The binder covered a mostly helical patch, with adjoining loops, on the DNA-binding domain-containing methylated-DNA-[protein]-cysteine S-methyltransferase of an Acidobacteriota bacterium. There, a leucine and a methionine lay exposed among glutamates and arginines. All structures and outcomes here came from computation, and none was measured.

Target: MKALRLPSEALAERIREAVRRVPAGFVATYGDIARAVHPRCSPRQVGWALRRAPDGLGLPWHRILAAGGRIALPGEAGLEQRMRLETEGVRFAGRRVRIEEHRYQEL

Starting antibody Fv, numbered sequentially along each chain: VH: QVQLVQSGAEVKKPGSSVKVSCKASGGSFRRYLYSWVRQAPGQGLEWMGGILLLLKKENYAQKFQGRVTITADESTSTAYMELSSLRSEDTAVYYCARKEFSLDDDDETDIWGQGTMVTVSS VL: DIQMTQSPSTLSASVGDRVTITCRASQSVKHLLAWYQQKPGKAPKLLIYKASNLQSGVPSRFSGSGSGTEFTLTISSLQPDDFATYYCQQLPGLTGTFGGGTKVEIK

A model of the two together, with the target as the first chain:
Amino acid sequence: MKALRLPSEALAERIREAVRRVPAGFVATYGDIARAVHPRCSPRQVGWALRRAPDGLGLPWHRILAAGGRIALPGEAGLEQRMRLETEGVRFAGRRVRIEEHRYQEL
Amino acid sequence: QVQLVQSGAEVKKPGSSVKVSCKASGGSFRRYLYSWVRQAPGQGLEWMGGILLLLKKENYAQKFQGRVTITADESTSTAYMELSSLRSEDTAVYYCARKEFSLDDDDETDIWGQGTMVTVSS
Amino acid sequence: DIQMTQSPSTLSASVGDRVTITCRASQSVKHLLAWYQQKPGKAPKLLIYKASNLQSGVPSRFSGSGSGTEFTLTISSLQPDDFATYYCQQLPGLTGTFGGGTKVEIK
């Protein structure tokens, strides 16, 4: 199945619940979250749900990364993501998180 | 190229307050970590607190909680530290520092102000 | 607050000596530890960030190692310019506690 669809509100909330499970000092990829959600969704649906999250939720969106641990967000948004992760003790090699050291395994 | 320029020396009486400024000049304003560190004569460095502007998040050393307030004004590129209920033990040089981060690598840049002498005497 | 214990407090050494300074944290600070050099009347100068990264412009005779709770600053061959006071600082979560300092004096 390769259909790209916007997530329902129920699916979006399950995506956000999975994201909340990633603790400080750990990260996950969009793909990791997509595979953890039941019924399974796509990485693009994860991204969409995070972008549409209400601002006041305190969602740890910064712990969710592109493939290989890359910060995909440009400019100030990318810098904000990096600074949030660094203050949580997450290590980097270039623009990528050292994902083997920080990947959350309990999703 | 960026410099942190602090306000001038101050002499204060016990029980009063002091507010030290720290202006970033000579480059673009950055919403990084601004820290305040003091050093009493002949003593070591003492961290007072800091503010991470991009996250609007502050933290203070427990010793100073309730007496110190750290703020920033982005429009003037200036950070401030205000210490209230001054005592003779607060006589020290007060430094501001800015820690800068890069999006693309692990490099950090650390910039310190020149220090501000605050003398508390009766 | 995290307590930082730095040792020794004073160290006498000769030019050419290998100098080792130790910093211990009361709880893990992961890799988020910096080393500073300070000379009288001057602001501190950053030498090492994130435990082992050498700041630009700092001579390669300086190195840092450790993670978690135990950290070491090493000067491989002491030079006249290196007689100064050295401080460690922990940085996780916007905290910034310094060690008590190590004064390196001429023997």
């Amino acid at each position: 199945m390769k259909a790209l669809r916007l997530p329902s509100e129920a699916l979006a909330e399950r995506i956000r619940e999975a994201v909340r499970r990633v603790p400080a000092g750990f990260v996950a990829t969009y793909g990791d979250i997509a595979r953890a959600v039941h019924p399974r969704c796509s990485p693009r649906q994860v991204g969409w749900a995070l972008r549409r999250a209400p601002d006041g939720l305190g969602l740890p969106w910064h712990r969710i990364l592109a493939a290989g641990g890359r910060i995909a967000l440009p400019g100030e948004a990318g810098l904000e993501q990096r600074m949030r992760l660094e203050t949580e003790g997450v290590r980097f090699a270039g623009r990528r998180v050292r994902i083997e050291e920080h990947r959350y395994q309990e999703l | 190229q960026v410099q942190l320029v602090q306000s001038g020396a101050e002499v204060k009486k016990p029980g009063s307050s002091v507010k030290v400024s720290c202006k970033a000049s000579g480059g673009s304003f950055r919403r990084y970590l601004y820290s305040w560190v003091r050093q009493a004569p002949g003593q070591g460095l003492e961290w007072m607190g800091g503010i991470l502007l991009l996250l609007k998040k502050e933290n203070y050393a427990q010793k100073f909680q309730g007496r110190v307030t750290i703020t920033a004004d982005e429009s003037t590129s200036t950070a401030y530290m205000e210490l209230s209920s001054l005592r003779s033990e607060d006589t020290a040089v007060y430094y501001c520092a800015r820690k800068e981060f890069s999006l693309d690598d692990d490099d950090e840049t650390d910039i310190w102000g020149q220090g501000t002498m605050v003398t508390v005497s009766s | 607050d995290i307590q930082m214990t730095q040792s020794p407090s004073t160290l006498s050494a000769s030019v050419g000596d290998r100098v080792t300074i130790t910093c211990r944290a009361s709880q893990s600070v992961k890799h988020l530890l910096a080393w500073y050099q300070q000379k009288p009347g001057k602001a501190p100068k950053l030498l090492i960030y994130k435990a082992s990264n050498l700041q630009s412009g700092v001579p390669s005779r300086f190195s840092g190692s450790g993670s978690g709770t135990e950290f070491t600053l090493t000067i491989s061959s002491l030079q006249p310019d290196d007689f100064a006071t050295y401080y460690c600082q922990q940085l996780p979560g916007l905290t910034g506690t310094f060690g008590g300092g190590t004064k390196v004096e001429i023997k």

The starting design served as the first baseline. The light-chain K30S/H31N mutant's predicted grip on the target was looser. Lys30 had hydrogen-bonded to the backbone of target Glu88, and His31 had rested against target Gly89 and Arg91. The shorter side chains may have fallen short of this loop, but the mutant could not be placed reliably.

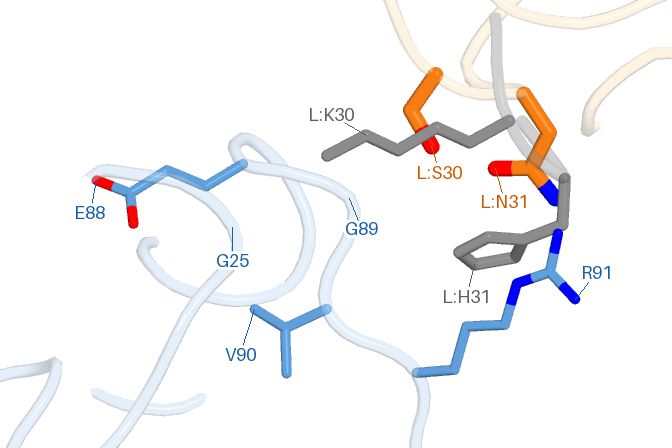
Light-chain K30S/H31N near target Glu88, Gly89 and Arg91, with old side chains gray, new ones orange and target residues blue. In every panel, a dashed line is a polar contact in that particular model; the text goes by what most predictions agree on, which may be fewer bonds.

Taking on heavy-chain F101Y and light-chain P92L brought a predicted improvement in binding. Tyr101 lay against target Met83, as phenylalanine had. Pro92 had grazed target Thr87, and Leu92 also reached Glu88. These small shifts did not reveal which mutation helped. The pair entered the baseline.

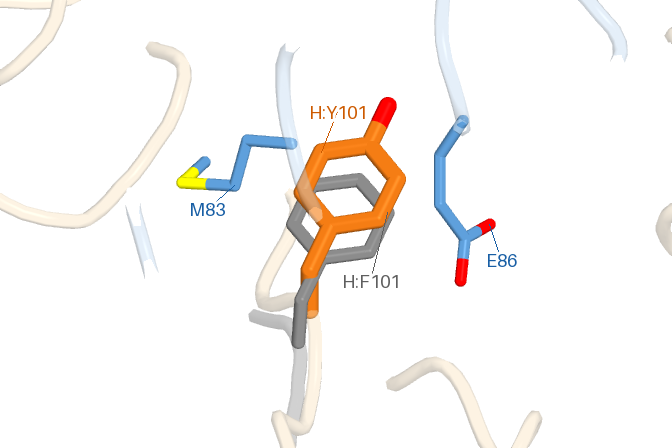
Heavy-chain F101Y beside target Met83 and Glu86.

The light-chain K50L/L92I mutant probably bound worse, according to the prediction. Lys50 had formed a salt bridge with target Glu86, which uncharged leucine could not replace, and Ile92 no longer reached target Glu88. The bridge was plausibly worth more than relief from the like charge of nearby target Arg82.

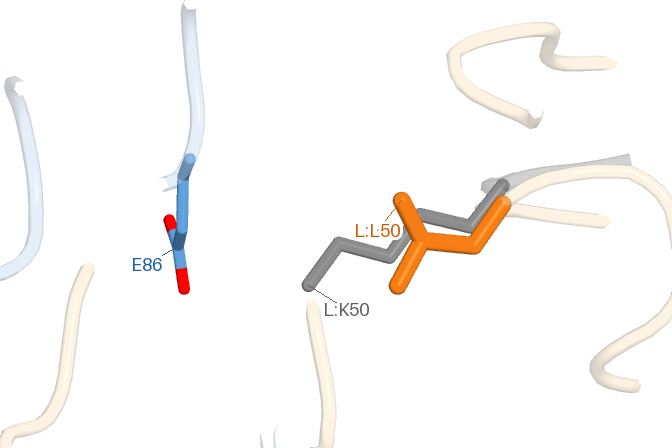
Light-chain K50L beside target Glu86.

Carrying heavy-chain S102L and light-chain K30I, the binder formed a weaker modelled interaction than the baseline. Leu102 preserved serine's backbone hydrogen bond to target Arg82. Ile30, with no side-chain donor, lost the bond to target Glu88 and merely skimmed the loop, a likely contributor to the decline.

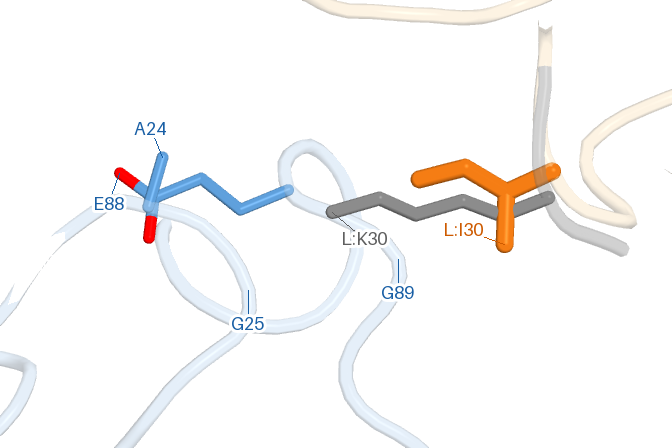
Light-chain K30I near target Glu88 and Gly89.

Grafting heavy-chain L55Y/D104Y and light-chain L32Y onto the baseline greatly loosened its predicted grip. Leu55 had covered target Glu80, Met83 and Arg84, and Leu32 had met Thr87 and Gly89, while Asp104 made only glancing contacts. Tyrosine may have been too bulky for the leucine sites, though no dependable pose emerged to show it.

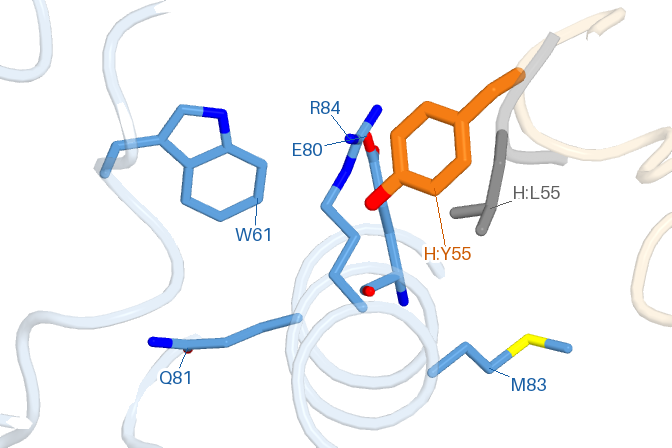
Heavy-chain L55Y laid onto the earlier design's pose, near target Glu80, Met83 and Arg84.

With heavy-chain Y101L/L103Y and light-chain G93N, the computed grip was tighter. Leu101 stayed on target Met83, and Asn93 kept the backbone-to-backbone hydrogen bond with target Thr87. Tyr103 gave up leucine's contacts with target Gly78, Leu79, Arg82 and Arg95, and the salt bridge to Arg82 passed from heavy-chain Asp106 to Asp104. This suggested a rearranged CDR-H3 but did not explain the gain. All three mutations were carried forward.

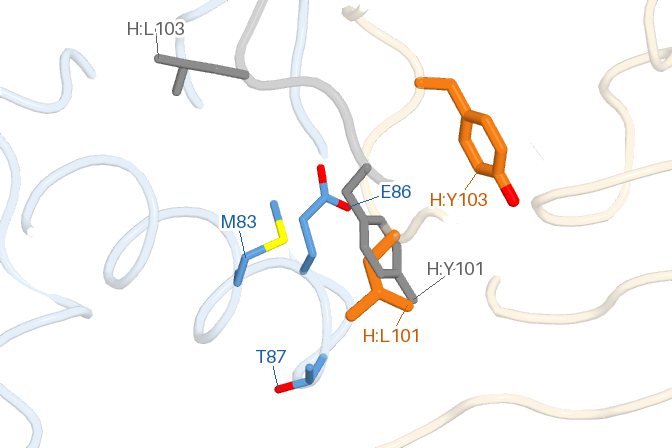
Heavy-chain Y101L/L103Y near target Met83, Glu86 and Thr87, with the old binder laid onto the new pose.

Adopting heavy-chain L54W/L55F/L101Y meant a predicted loss of binding. Trp54 gained target Met83 but left Glu76 and Leu79, and Phe55 retained only Arg84 from leucine's footprint. Although Tyr101 added target Glu86, salt bridges from heavy-chain Arg30 to Glu76 and Asp104 to Arg82 disappeared. The rigid rings seemed to follow the helix less well than the leucines had.

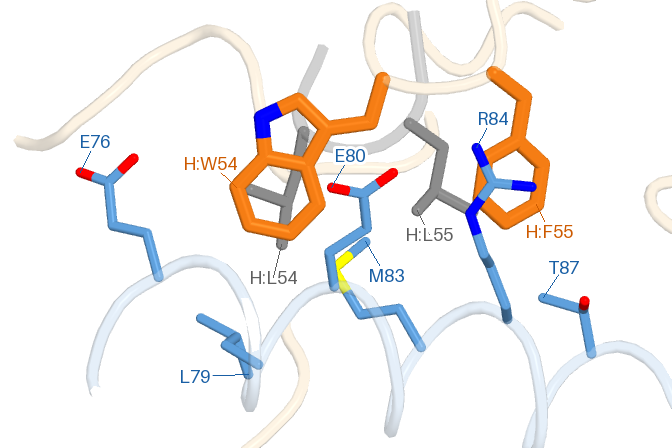
Heavy-chain L54W/L55F against target Glu76, Leu79, Glu80, Met83 and Arg84.

The mutant with heavy-chain L52V and light-chain S52D was expected to bind better. Neither position had held a lasting contact, and afterwards only Val52 brushed target Met83. Nearby, heavy-chain Leu55 gained a backbone hydrogen bond to target Arg84, and Leu101 reached Thr87. The smaller valine may have let its neighbours settle, although the aspartate's share was unknown. This became the baseline.

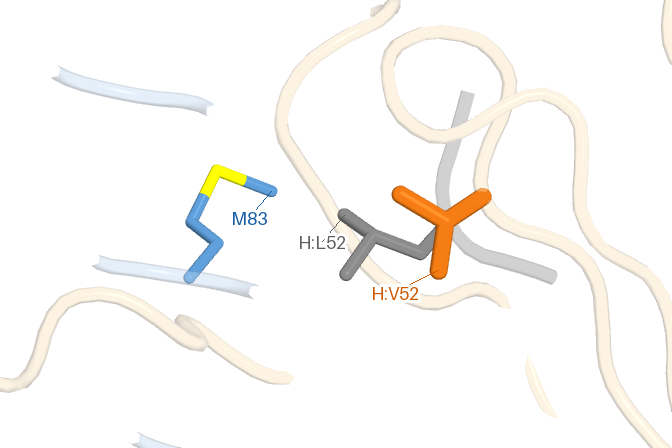
Heavy-chain L52V beside target Met83.

Bearing heavy-chain Y103N and light-chain L91F/N93K, the binder made a weaker predicted interaction. Tyr103 had by now come to rest on target Glu86, whereas the smaller Asn103 only skirted it and Arg82. Both light-chain positions kept their contacts with target Thr87, so the lost ring was the most visible candidate for the cost.

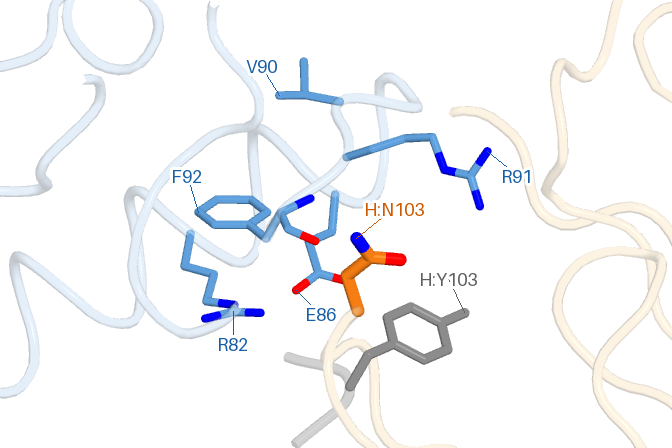
Heavy-chain Y103N near target Arg82 and Glu86.

Adding heavy-chain L55D and light-chain K50H sharply loosened the modelled grip. Asp55 formed a salt bridge with target Arg84, but lost leucine's backbone hydrogen bond and put a negative charge beside target Glu80 and against nonpolar Met83. Histidine, shorter than lysine and mostly neutral, dropped the bridge to target Glu86. Either mutation could have been costly.

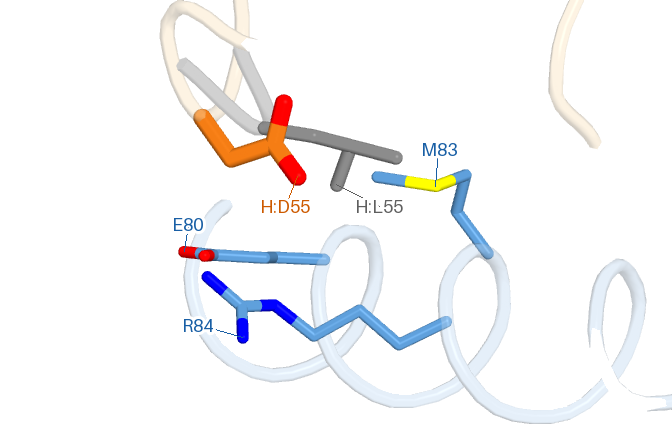
Heavy-chain L55D among target Glu80, Met83 and Arg84.

The heavy-chain K56R mutant's predicted grip was about as tight as before. Neither side chain engaged the target consistently and the charge was conserved, which fitted the neutral result. Lys56 stayed.

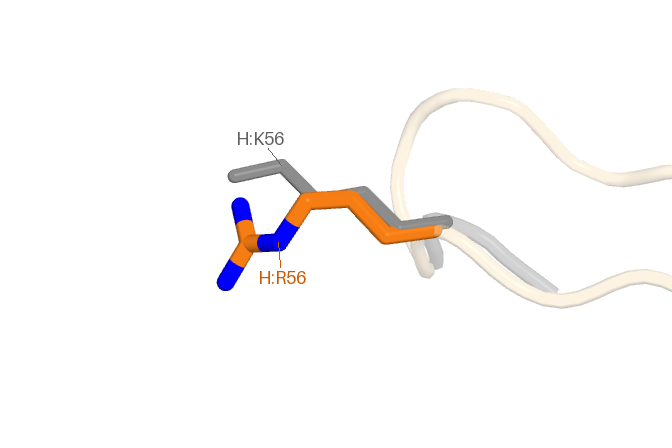
Heavy-chain K56R, with no target residue close enough to draw.

Taking on heavy-chain T109L improved computed binding. Neither threonine nor leucine at this CDR-H3 position held on to the target, so the contacts offered no explanation, though an effect on loop shape was possible. Leu109 joined the baseline.

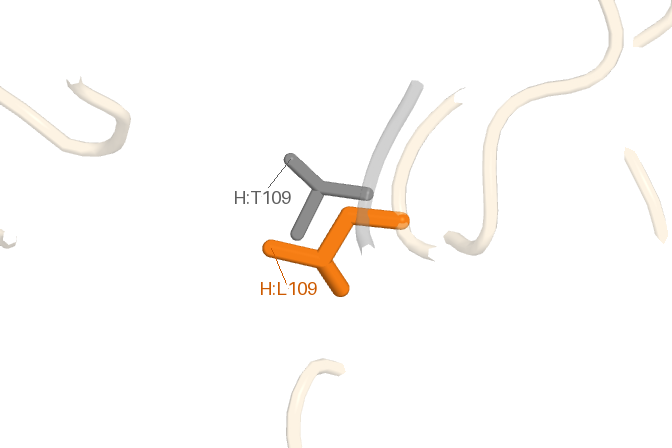
Heavy-chain T109L, with no target residue close enough to draw.

The light-chain K50S/L94Y mutant was predicted to bind worse. Tyr94 sat against target Thr87 as leucine had, but Ser50 lost the salt bridge to target Glu86. That loss had now accompanied a decline with leucine, histidine and serine, though always alongside another mutation.

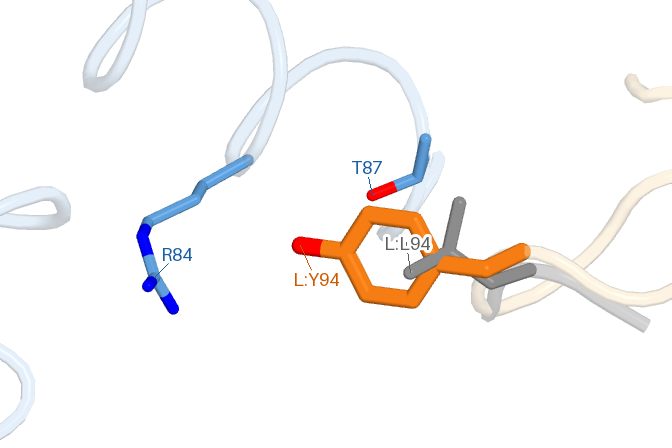
Light-chain L94Y near target Arg84 and Thr87.

With heavy-chain S102R and light-chain L94Q, the modelled interaction was far weaker than the baseline's. Arg102 lost serine's backbone hydrogen bond to target Arg82, perhaps through bulk and like charge. Gln94 still met target Thr87, but heavy-chain Leu101 lost that residue, and Leu55 lost its hydrogen bond to Arg84.

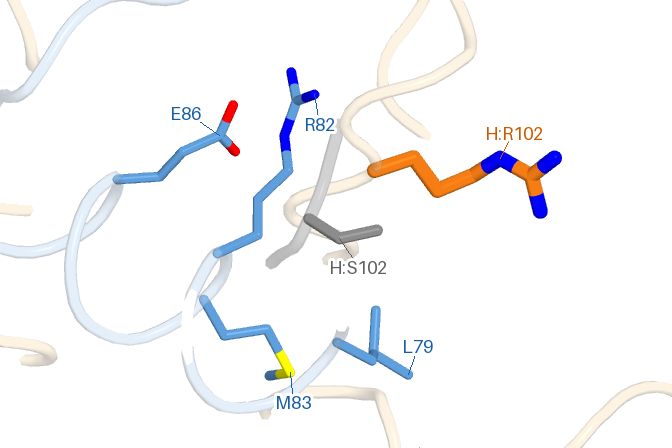
Heavy-chain S102R near target Arg82, Met83 and Glu86.

Grafting heavy-chain S102G alone onto the baseline loosened its predicted grip. The backbone hydrogen bond switched from target Arg82 to Glu86, heavy-chain Tyr103 left Glu86, and light-chain Lys30 lost its bond to Glu88. Glycine's flexibility may have let the loop slip.

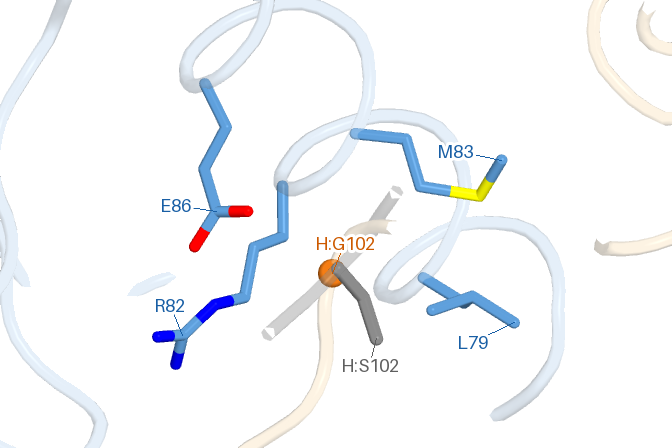
Heavy-chain S102G near target Arg82 and Glu86.

The best design combined heavy-chain L52V/F101L/L103Y/T109L with light-chain S52D/P92L/G93N. It had a confidently modelled interface and was predicted to bind far better than the start.

Final sequence: VH: QVQLVQSGAEVKKPGSSVKVSCKASGGSFRRYLYSWVRQAPGQGLEWMGGIVLLLKKENYAQKFQGRVTITADESTSTAYMELSSLRSEDTAVYYCARKELSYDDDDELDIWGQGTMVTVSS VL: DIQMTQSPSTLSASVGDRVTITCRASQSVKHLLAWYQQKPGKAPKLLIYKADNLQSGVPSRFSGSGSGTEFTLTISSLQPDDFATYYCQQLLNLTGTFGGGTKVEIK

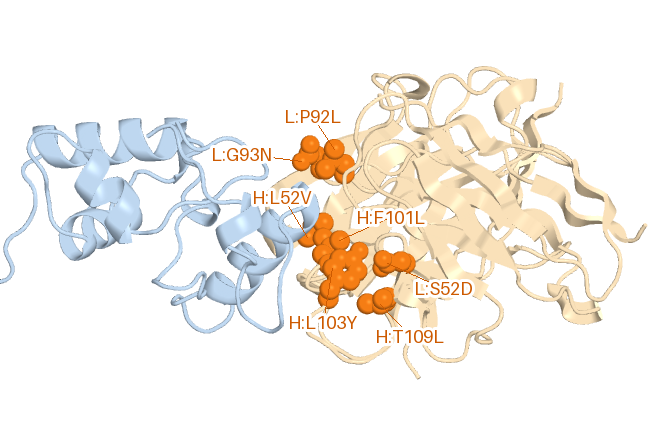
The final complex, with the target pale blue, the binder pale orange and side chains that differ from the start as orange spheres.

The predictions favored an aliphatic cover over target Leu79, Met83 and Thr87, supplied by heavy-chain Leu54, Leu55 and Leu101 and light-chain Leu32 and Leu94. Around it, they favored long positive side chains: light-chain Lys50 for target Glu86, light-chain Lys30 for the Glu88 backbone, and heavy-chain Arg30 for Glu76. Heavy-chain position 102 did best as a small polar serine, its backbone bonded to target Arg82, with a tyrosine at 103 lying on Glu86. Light-chain position 93 bonded to Thr87 through its backbone with every side chain tried.

The predictions disfavored aromatics at heavy-chain 54 and 55, an acid at 55, glycine or long side chains at 102, and removal of either light-chain lysine. Of these, only the glycine was tested alone, so the rest remained inferences from combined mutations.